Designing a minibinder against a bacterial RidA family protein

Target, a RidA family protein: MAHERLRRIDGAGTAMAVKAGREIFLRGQSGSTLEGGFVGMGDAAAQAEQAMRNVKTLLEEAGSQMAHICKITTYITDRAYREPVYRVIGRHLGEIAPVGTGLIVNGLALPEMLVAIDIDAVIPGEAA

Starting minibinder: DSDKPFDFVPVLRVYDKKGKLVERADAHYEREVDKYFDKLAKIAIKNGYGLTLQDLEPEELAKQ

A model of the two together, with the target as the first chain:
């Protein structure tokens, strides 16, 4: 069964999302909009807000939804960003309660990126 | 849309290139955050302005 690849990235050989059956893998999200802009320069919480909005859009394009998120991995470039970023993420997750990992890293793919959010989701199967 | 107020209120601020606050929006409900973020992000991108977001507890917000 071929995987569905959404929003292929010119010249990079990667996509914004891959659907493998019921499993959905998202490219790490940050302050970049899906239309090519960037929000939250110098502000990790604003970047996290844009990232979570991108996550919702990408999941919906893949036929999924936020409630299907199983794991969230959060990368930040400064420990001081942890609380403001997690307040944003928590507001978007509500009661979903995915497993999570948080990391503090020396840098991300672009110098303006203060946060990156990786999402794995699984569309629930049919009841037996 | 949800009418339930957030536990943390997202406060959005737009600053011009000199760092002066030119727009503020406090999103008390889920439907407001989408509207305000879209509006203020568009202003910030169009003008090269700064956009910040701070999720505040009601107690923290009352101190402002």
């Amino acid at each position: 069964m071929a995987h569905e690849r959404l929003r292929r990235i010119d010249g990079a050989g990667t996509a914004m999302a891959v659907k493998a059956g019921r499993e959905i893998f998202l490219r790490g999200q940050s302050g970049s909009t899906l239309e090519g802009g960037f929000v939250g320069m110098g502000d990790a919480a604003a970047q996290a807000e844009q990232a979570m909005r991108n996550v919702k859009t990408l999941l919906e394009e893949a036929g999924s939804q936020m409630a299907h998120i199983c794991k969230i991995t959060t990368y930040i470039t400064d420990r001081a960003y942890r609380e403001p970023v997690y307040r944003v993420i928590g507001r978007h997750l509500g009661e979903i309660a995915p497993v999570g990992t948080g990391l503090i890293v020396n840098g991300l793919a672009l110098p303006e990126m203060l946060v990156a959010i990786d999402i794995d989701a699984v569309i629930p199967g049919e009841a037996a | 849309d949800s009418d339930k107020p957030f536990d943390f209120v997202p406060v959005l601020r737009v600053y011009d290139k000199k760092g002066k606050l030119v727009e503020r929006a406090d999103a008390h409900y889920e439907r407001e955050v989408d509207k305000y973020f879209d509006k203020l992000a568009k202003i910030a991108i169009k003008n090269g302005y700064g956009l910040t977001l701070q999720d505040l507890e009601p107690e923290e917000l009352a101190k402002q």

Every structure here is predicted and every effect comes from comparing computed interfaces, so nothing is measured.

1. Q: Binder G50 has no steady contact with the target. What does G50A do? A: The candidate ranks lower than the start. A50 grazes target M41 and contacts form elsewhere with target V39 and D43, but binder P10 and D55 lose their links to target R91. The added methyl may shift how the binder sits.

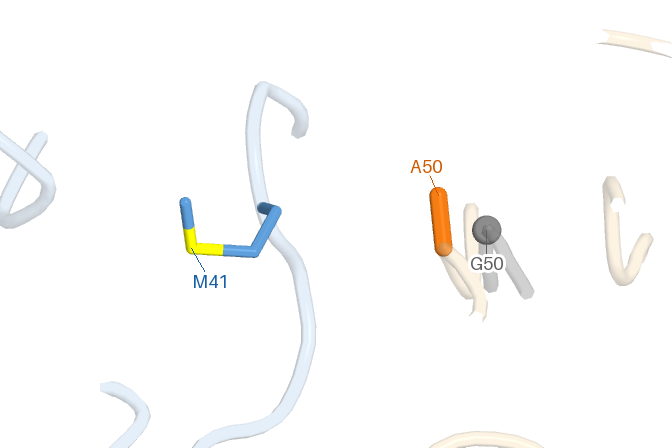
G50A near target M41, with the old side chain gray, the new one orange and target residues blue. Throughout, dashed lines are the polar contacts of just the one model drawn; a bond that most other predictions lack is treated as absent in the text.

2. Q: Binder E57, in a loop, forms a salt bridge with target R87. How does E57R fare? A: Predicted binding is greatly reduced. R57 finds no steady partner, and binder D55 and E60 also lose bonds to R87, probably because the two arginines repel.

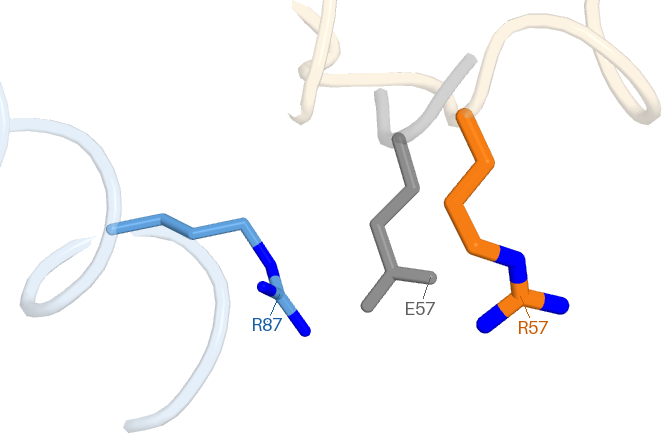
E57R beside target R87.

3. Q: Binder P10, in the first strand, rests against target R91. What follows from P10E? A: The replacement is computed to be unfavorable. Despite its opposite charge, E10 hardly reaches R91, and the salt bridges from binder D55 and E60 disappear. Another acid may unsettle this arrangement.

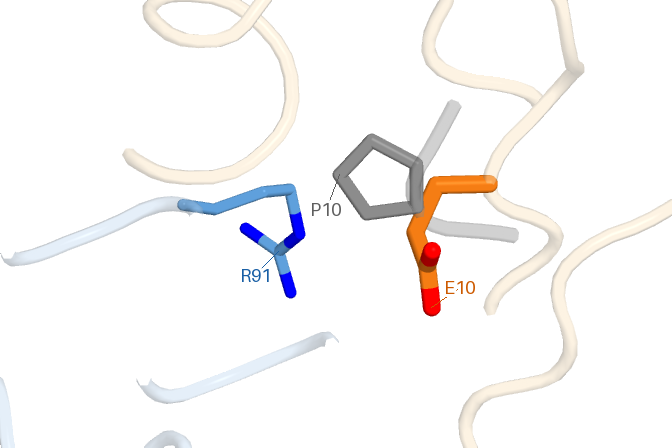
P10E beside target R91.

4. Q: Binder D55, in the third strand, lies against target R87, shares a backbone hydrogen bond with it and forms a salt bridge with target R91. What about D55H? A: It ranks higher and becomes the best design so far. H55 packs against target R87 and V88 and hydrogen-bonds to R91, although binder E60 loses its bridge to R87. The ring likely covers more surface while remaining a polar partner.

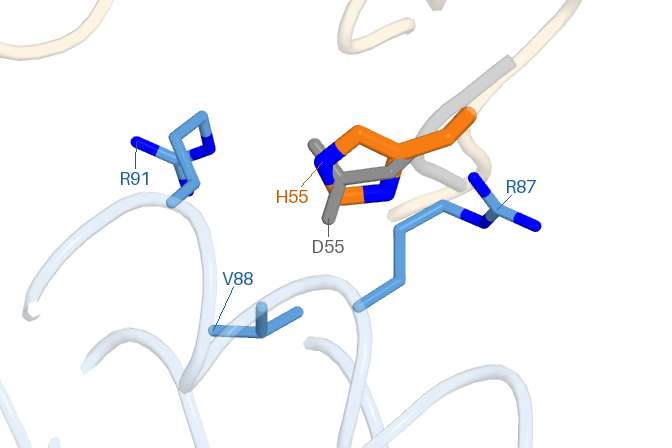
D55H with target R87, V88 and R91.

5. Q: Binder T52 sits against target D43. With H55 carried forward, what does T52N do? A: It ranks far below the best design so far, and the binder cannot be placed reliably. Threonine's branched side chain may support this strand better than asparagine does.

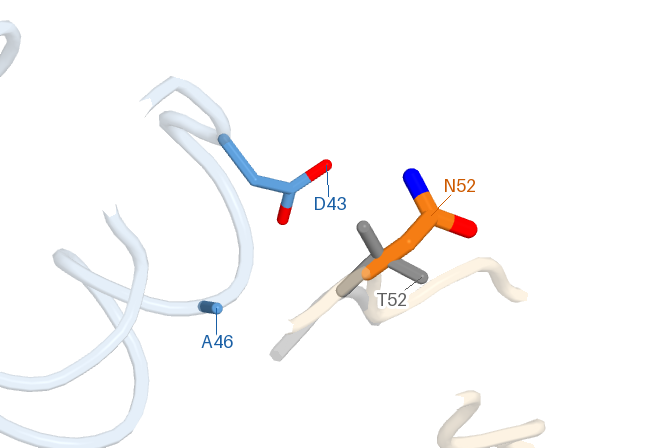
T52N laid onto the earlier design's pose, with target D43 and A46.

6. Q: Binder L51 lightly brushes target V39, G40, D43 and A46. How does L51P compare? A: This candidate is expected to be a much weaker binder, and its position on the target is uncertain. Proline lacks a backbone NH and probably disrupts the third strand.

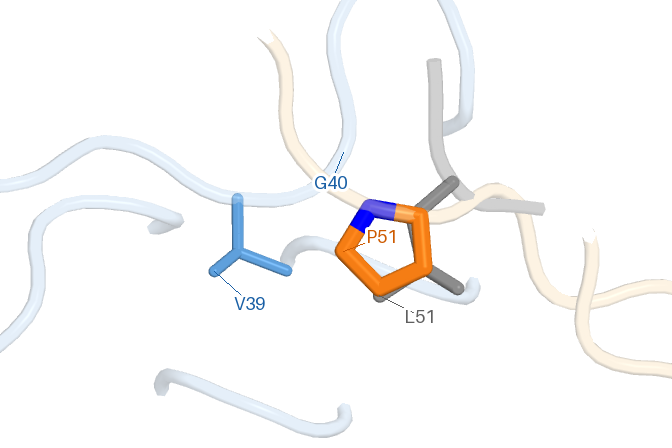
L51P near target V39 and G40.

7. Q: Binder D34, on the first helix, makes a salt bridge with target R53. What happens with D34M? A: Predicted binding falls sharply, and no dependable complex emerges. Neutral methionine cannot supply the charge pairing that seems to position the helix.

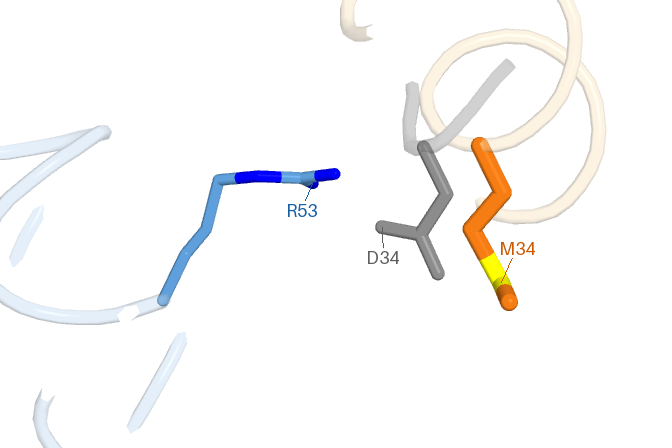
D34M laid onto the earlier design's pose, with target R53.

8. Q: Binder L53 nestles against target A45, A46 and E49, with a backbone hydrogen bond to target D43. What is the effect of L53S? A: It is far inferior by the score. S53 keeps the hydrogen bond and both alanine contacts but loses E49. Serine is probably too small and polar for this patch.

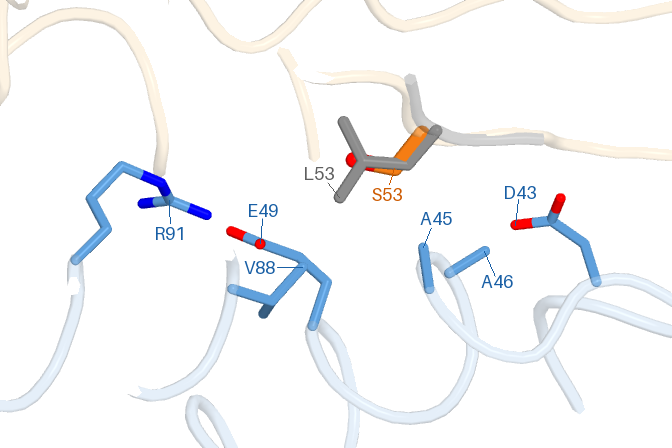
L53S with target D43, A45, A46, E49, V88 and R91.

9. Q: Binder F8, in a loop, leans on target R87. Where does F8Y rank? A: It ranks far lower. Y8 still meets R87, and binder E30 gains a salt bridge with target R91, so the contacts do not explain the drop.

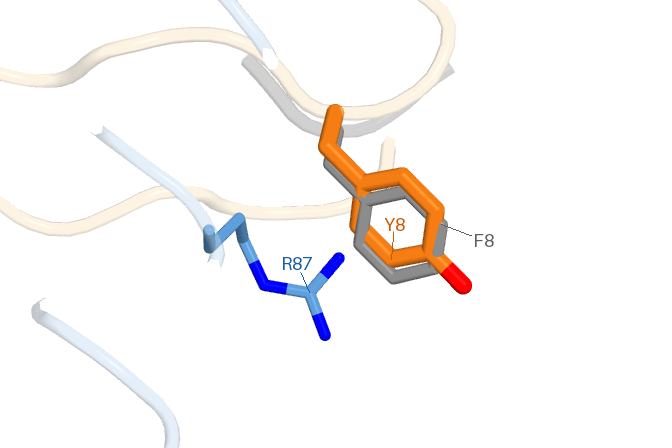
F8Y beside target R87.

10. Q: Binder L53, as before, touches target D43, A45, A46 and E49. What does L53V do? A: Predicted binding is about unchanged, and leucine stays. V53 keeps the same contacts as serine and likewise loses E49, suggesting that nonpolar bulk matters more here than reaching E49.

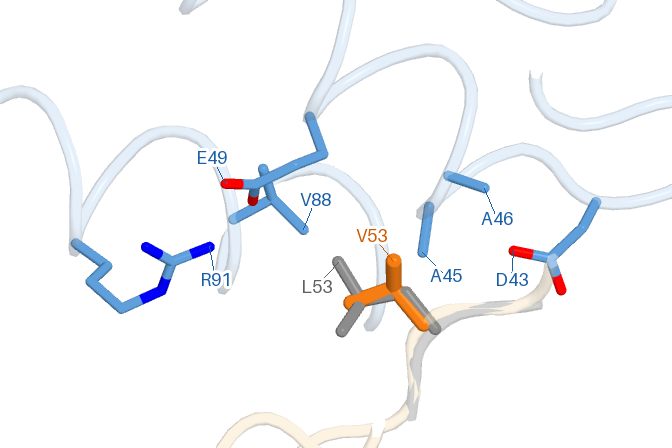
L53V with target D43, A45, A46, E49, V88 and R91.

11. Q: Binder F37, on the first helix, lies across target V39, E49, Q50 and R53. How does F37S fare? A: It is computed to be highly unfavorable, leaving no trustworthy placement. Removing the ring likely empties a central part of the interface.

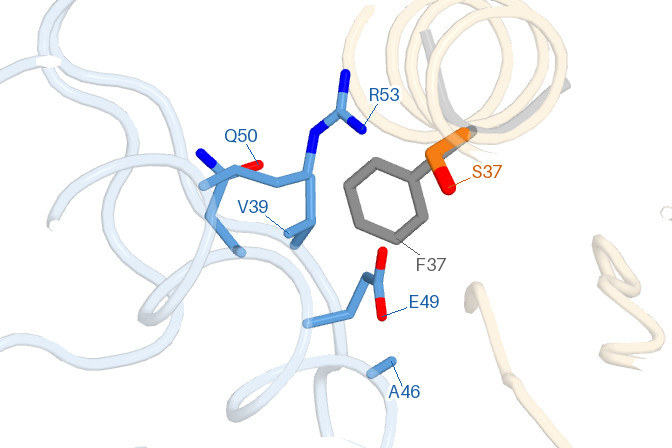
F37S laid onto the earlier design's pose, with target V39, A46, E49, Q50 and R53.

12. Q: Binder D26, in the second strand, makes no lasting target contact. What comes of D26N? A: The candidate ranks far lower and has no reliable binding geometry. Interface contacts offer no explanation, though the charge may matter to the binder's own fold.

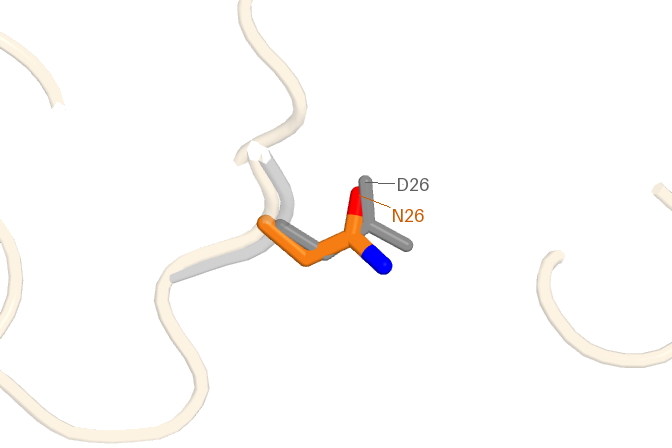
D26N laid onto the earlier design's pose, with no target residue close enough to draw.

13. Q: Binder I45, on the first helix, touches target G37 and V39. What about I45S? A: A weaker binder is expected. S45 has no steady contact with the target, presumably because it is too short and polar to cover this loop.

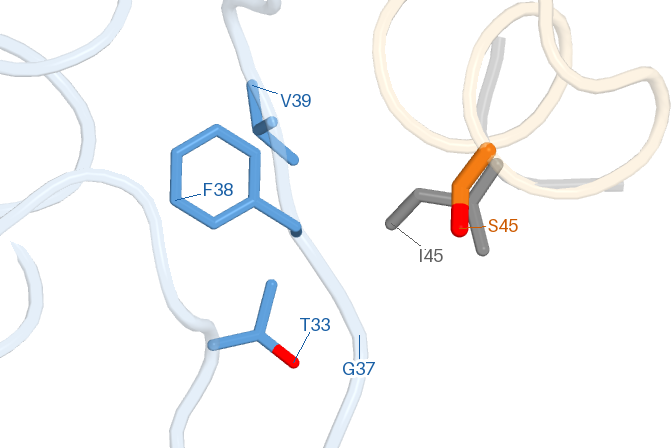
I45S with target T33, G37, F38 and V39.

14. Q: Binder V33, on the same helix, only skims target E49, R53 and R91. What does V33W change? A: Predicted binding is reduced. W33 packs against E49 and R91 and hydrogen-bonds to E49, but binder P10 parts from target R91 and binder H55 from target V88. The large ring may win its contacts by displacing others.

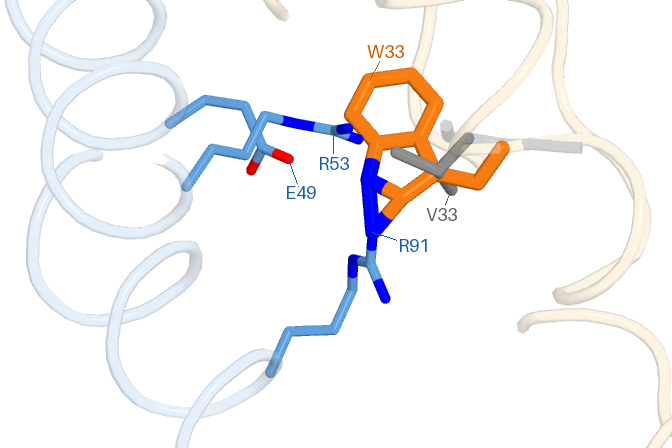
V33W with target E49, R53 and R91.

15. Q: Binder A41 just reaches target V39. How does A41F compare? A: It is far inferior by the score, and the complex becomes uncertain. There is probably too little room for a phenyl ring on this part of the helix.

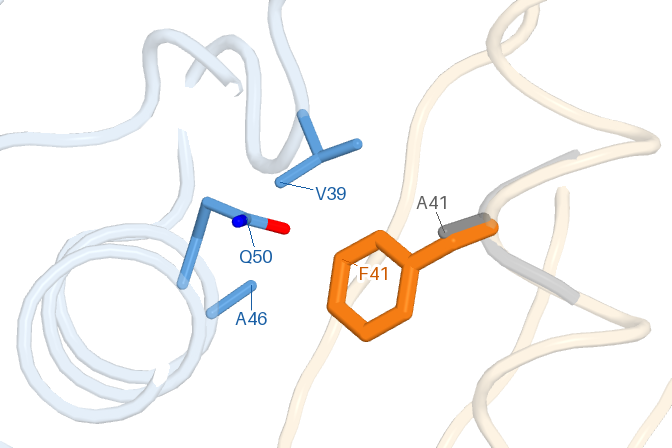
A41F laid onto the earlier design's pose, with target V39, A46 and Q50.

16. Q: Binder P10 still rests against target R91. What follows from P10V? A: Predicted binding is improved, and the replacement is kept. V10 itself only grazes R91, but binder F8 now packs against that arginine and binder E30 forms a salt bridge with it, while coming near the like-charged target E49. Valine suits a strand and, unlike glutamate, adds no charge, so it may help indirectly by settling the surrounding residues.

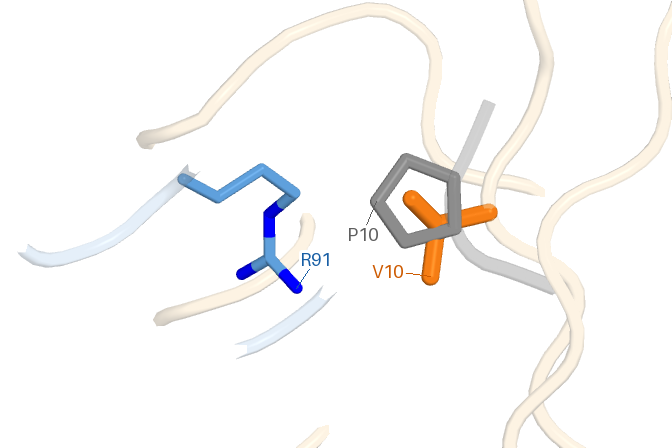
P10V beside target R91.

The best design overall carries D55H and P10V, ranks far higher than the start and has a confidently predicted interface: DSDKPFDFVVVLRVYDKKGKLVERADAHYEREVDKYFDKLAKIAIKNGYGLTLQHLEPEELAKQ

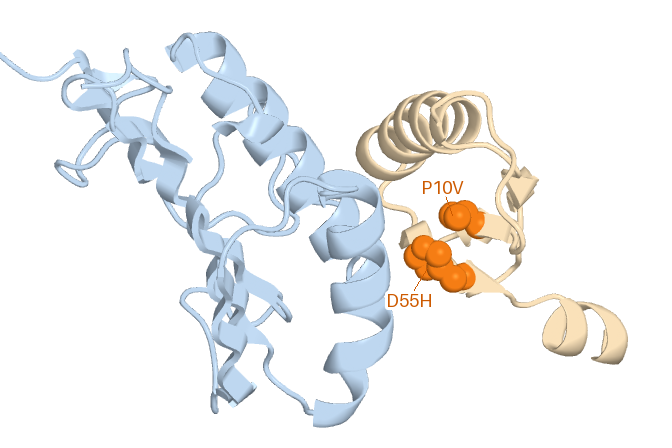
The whole final complex, with the target pale blue, the binder pale orange and the side chains that differ from the start as orange spheres.

Against this target, the predictions favor a nonpolar center flanked by partners for its arginines. On the binder's first helix, that means aromatic F37 across target V39, E49, Q50 and R53, with small A41 and hydrophobic I45 over the target's V39 loop. On the binder's third strand, they favor T52 beside target D43, leucine or valine at position 53 against target A45 and A46, and histidine at position 55 against target R87, V88 and R91.

Around that center, binder D34 and D38 pair with target R53, binder E57 with target R87, and binder E30 with target R91, although only D34 and E57 are tested by replacement. Phenylalanine is preferred to tyrosine at binder position 8, and valine to proline at position 10.

The predictions disfavor removing or reversing the tested charges, putting serine at the hydrophobic contacts, adding large rings at binder positions 33 or 41, and placing glutamate at 10 or proline at 51. Even modest changes such as G50A, T52N and D26N rank lower, so neither chemical similarity nor a lack of target contact makes a replacement safe.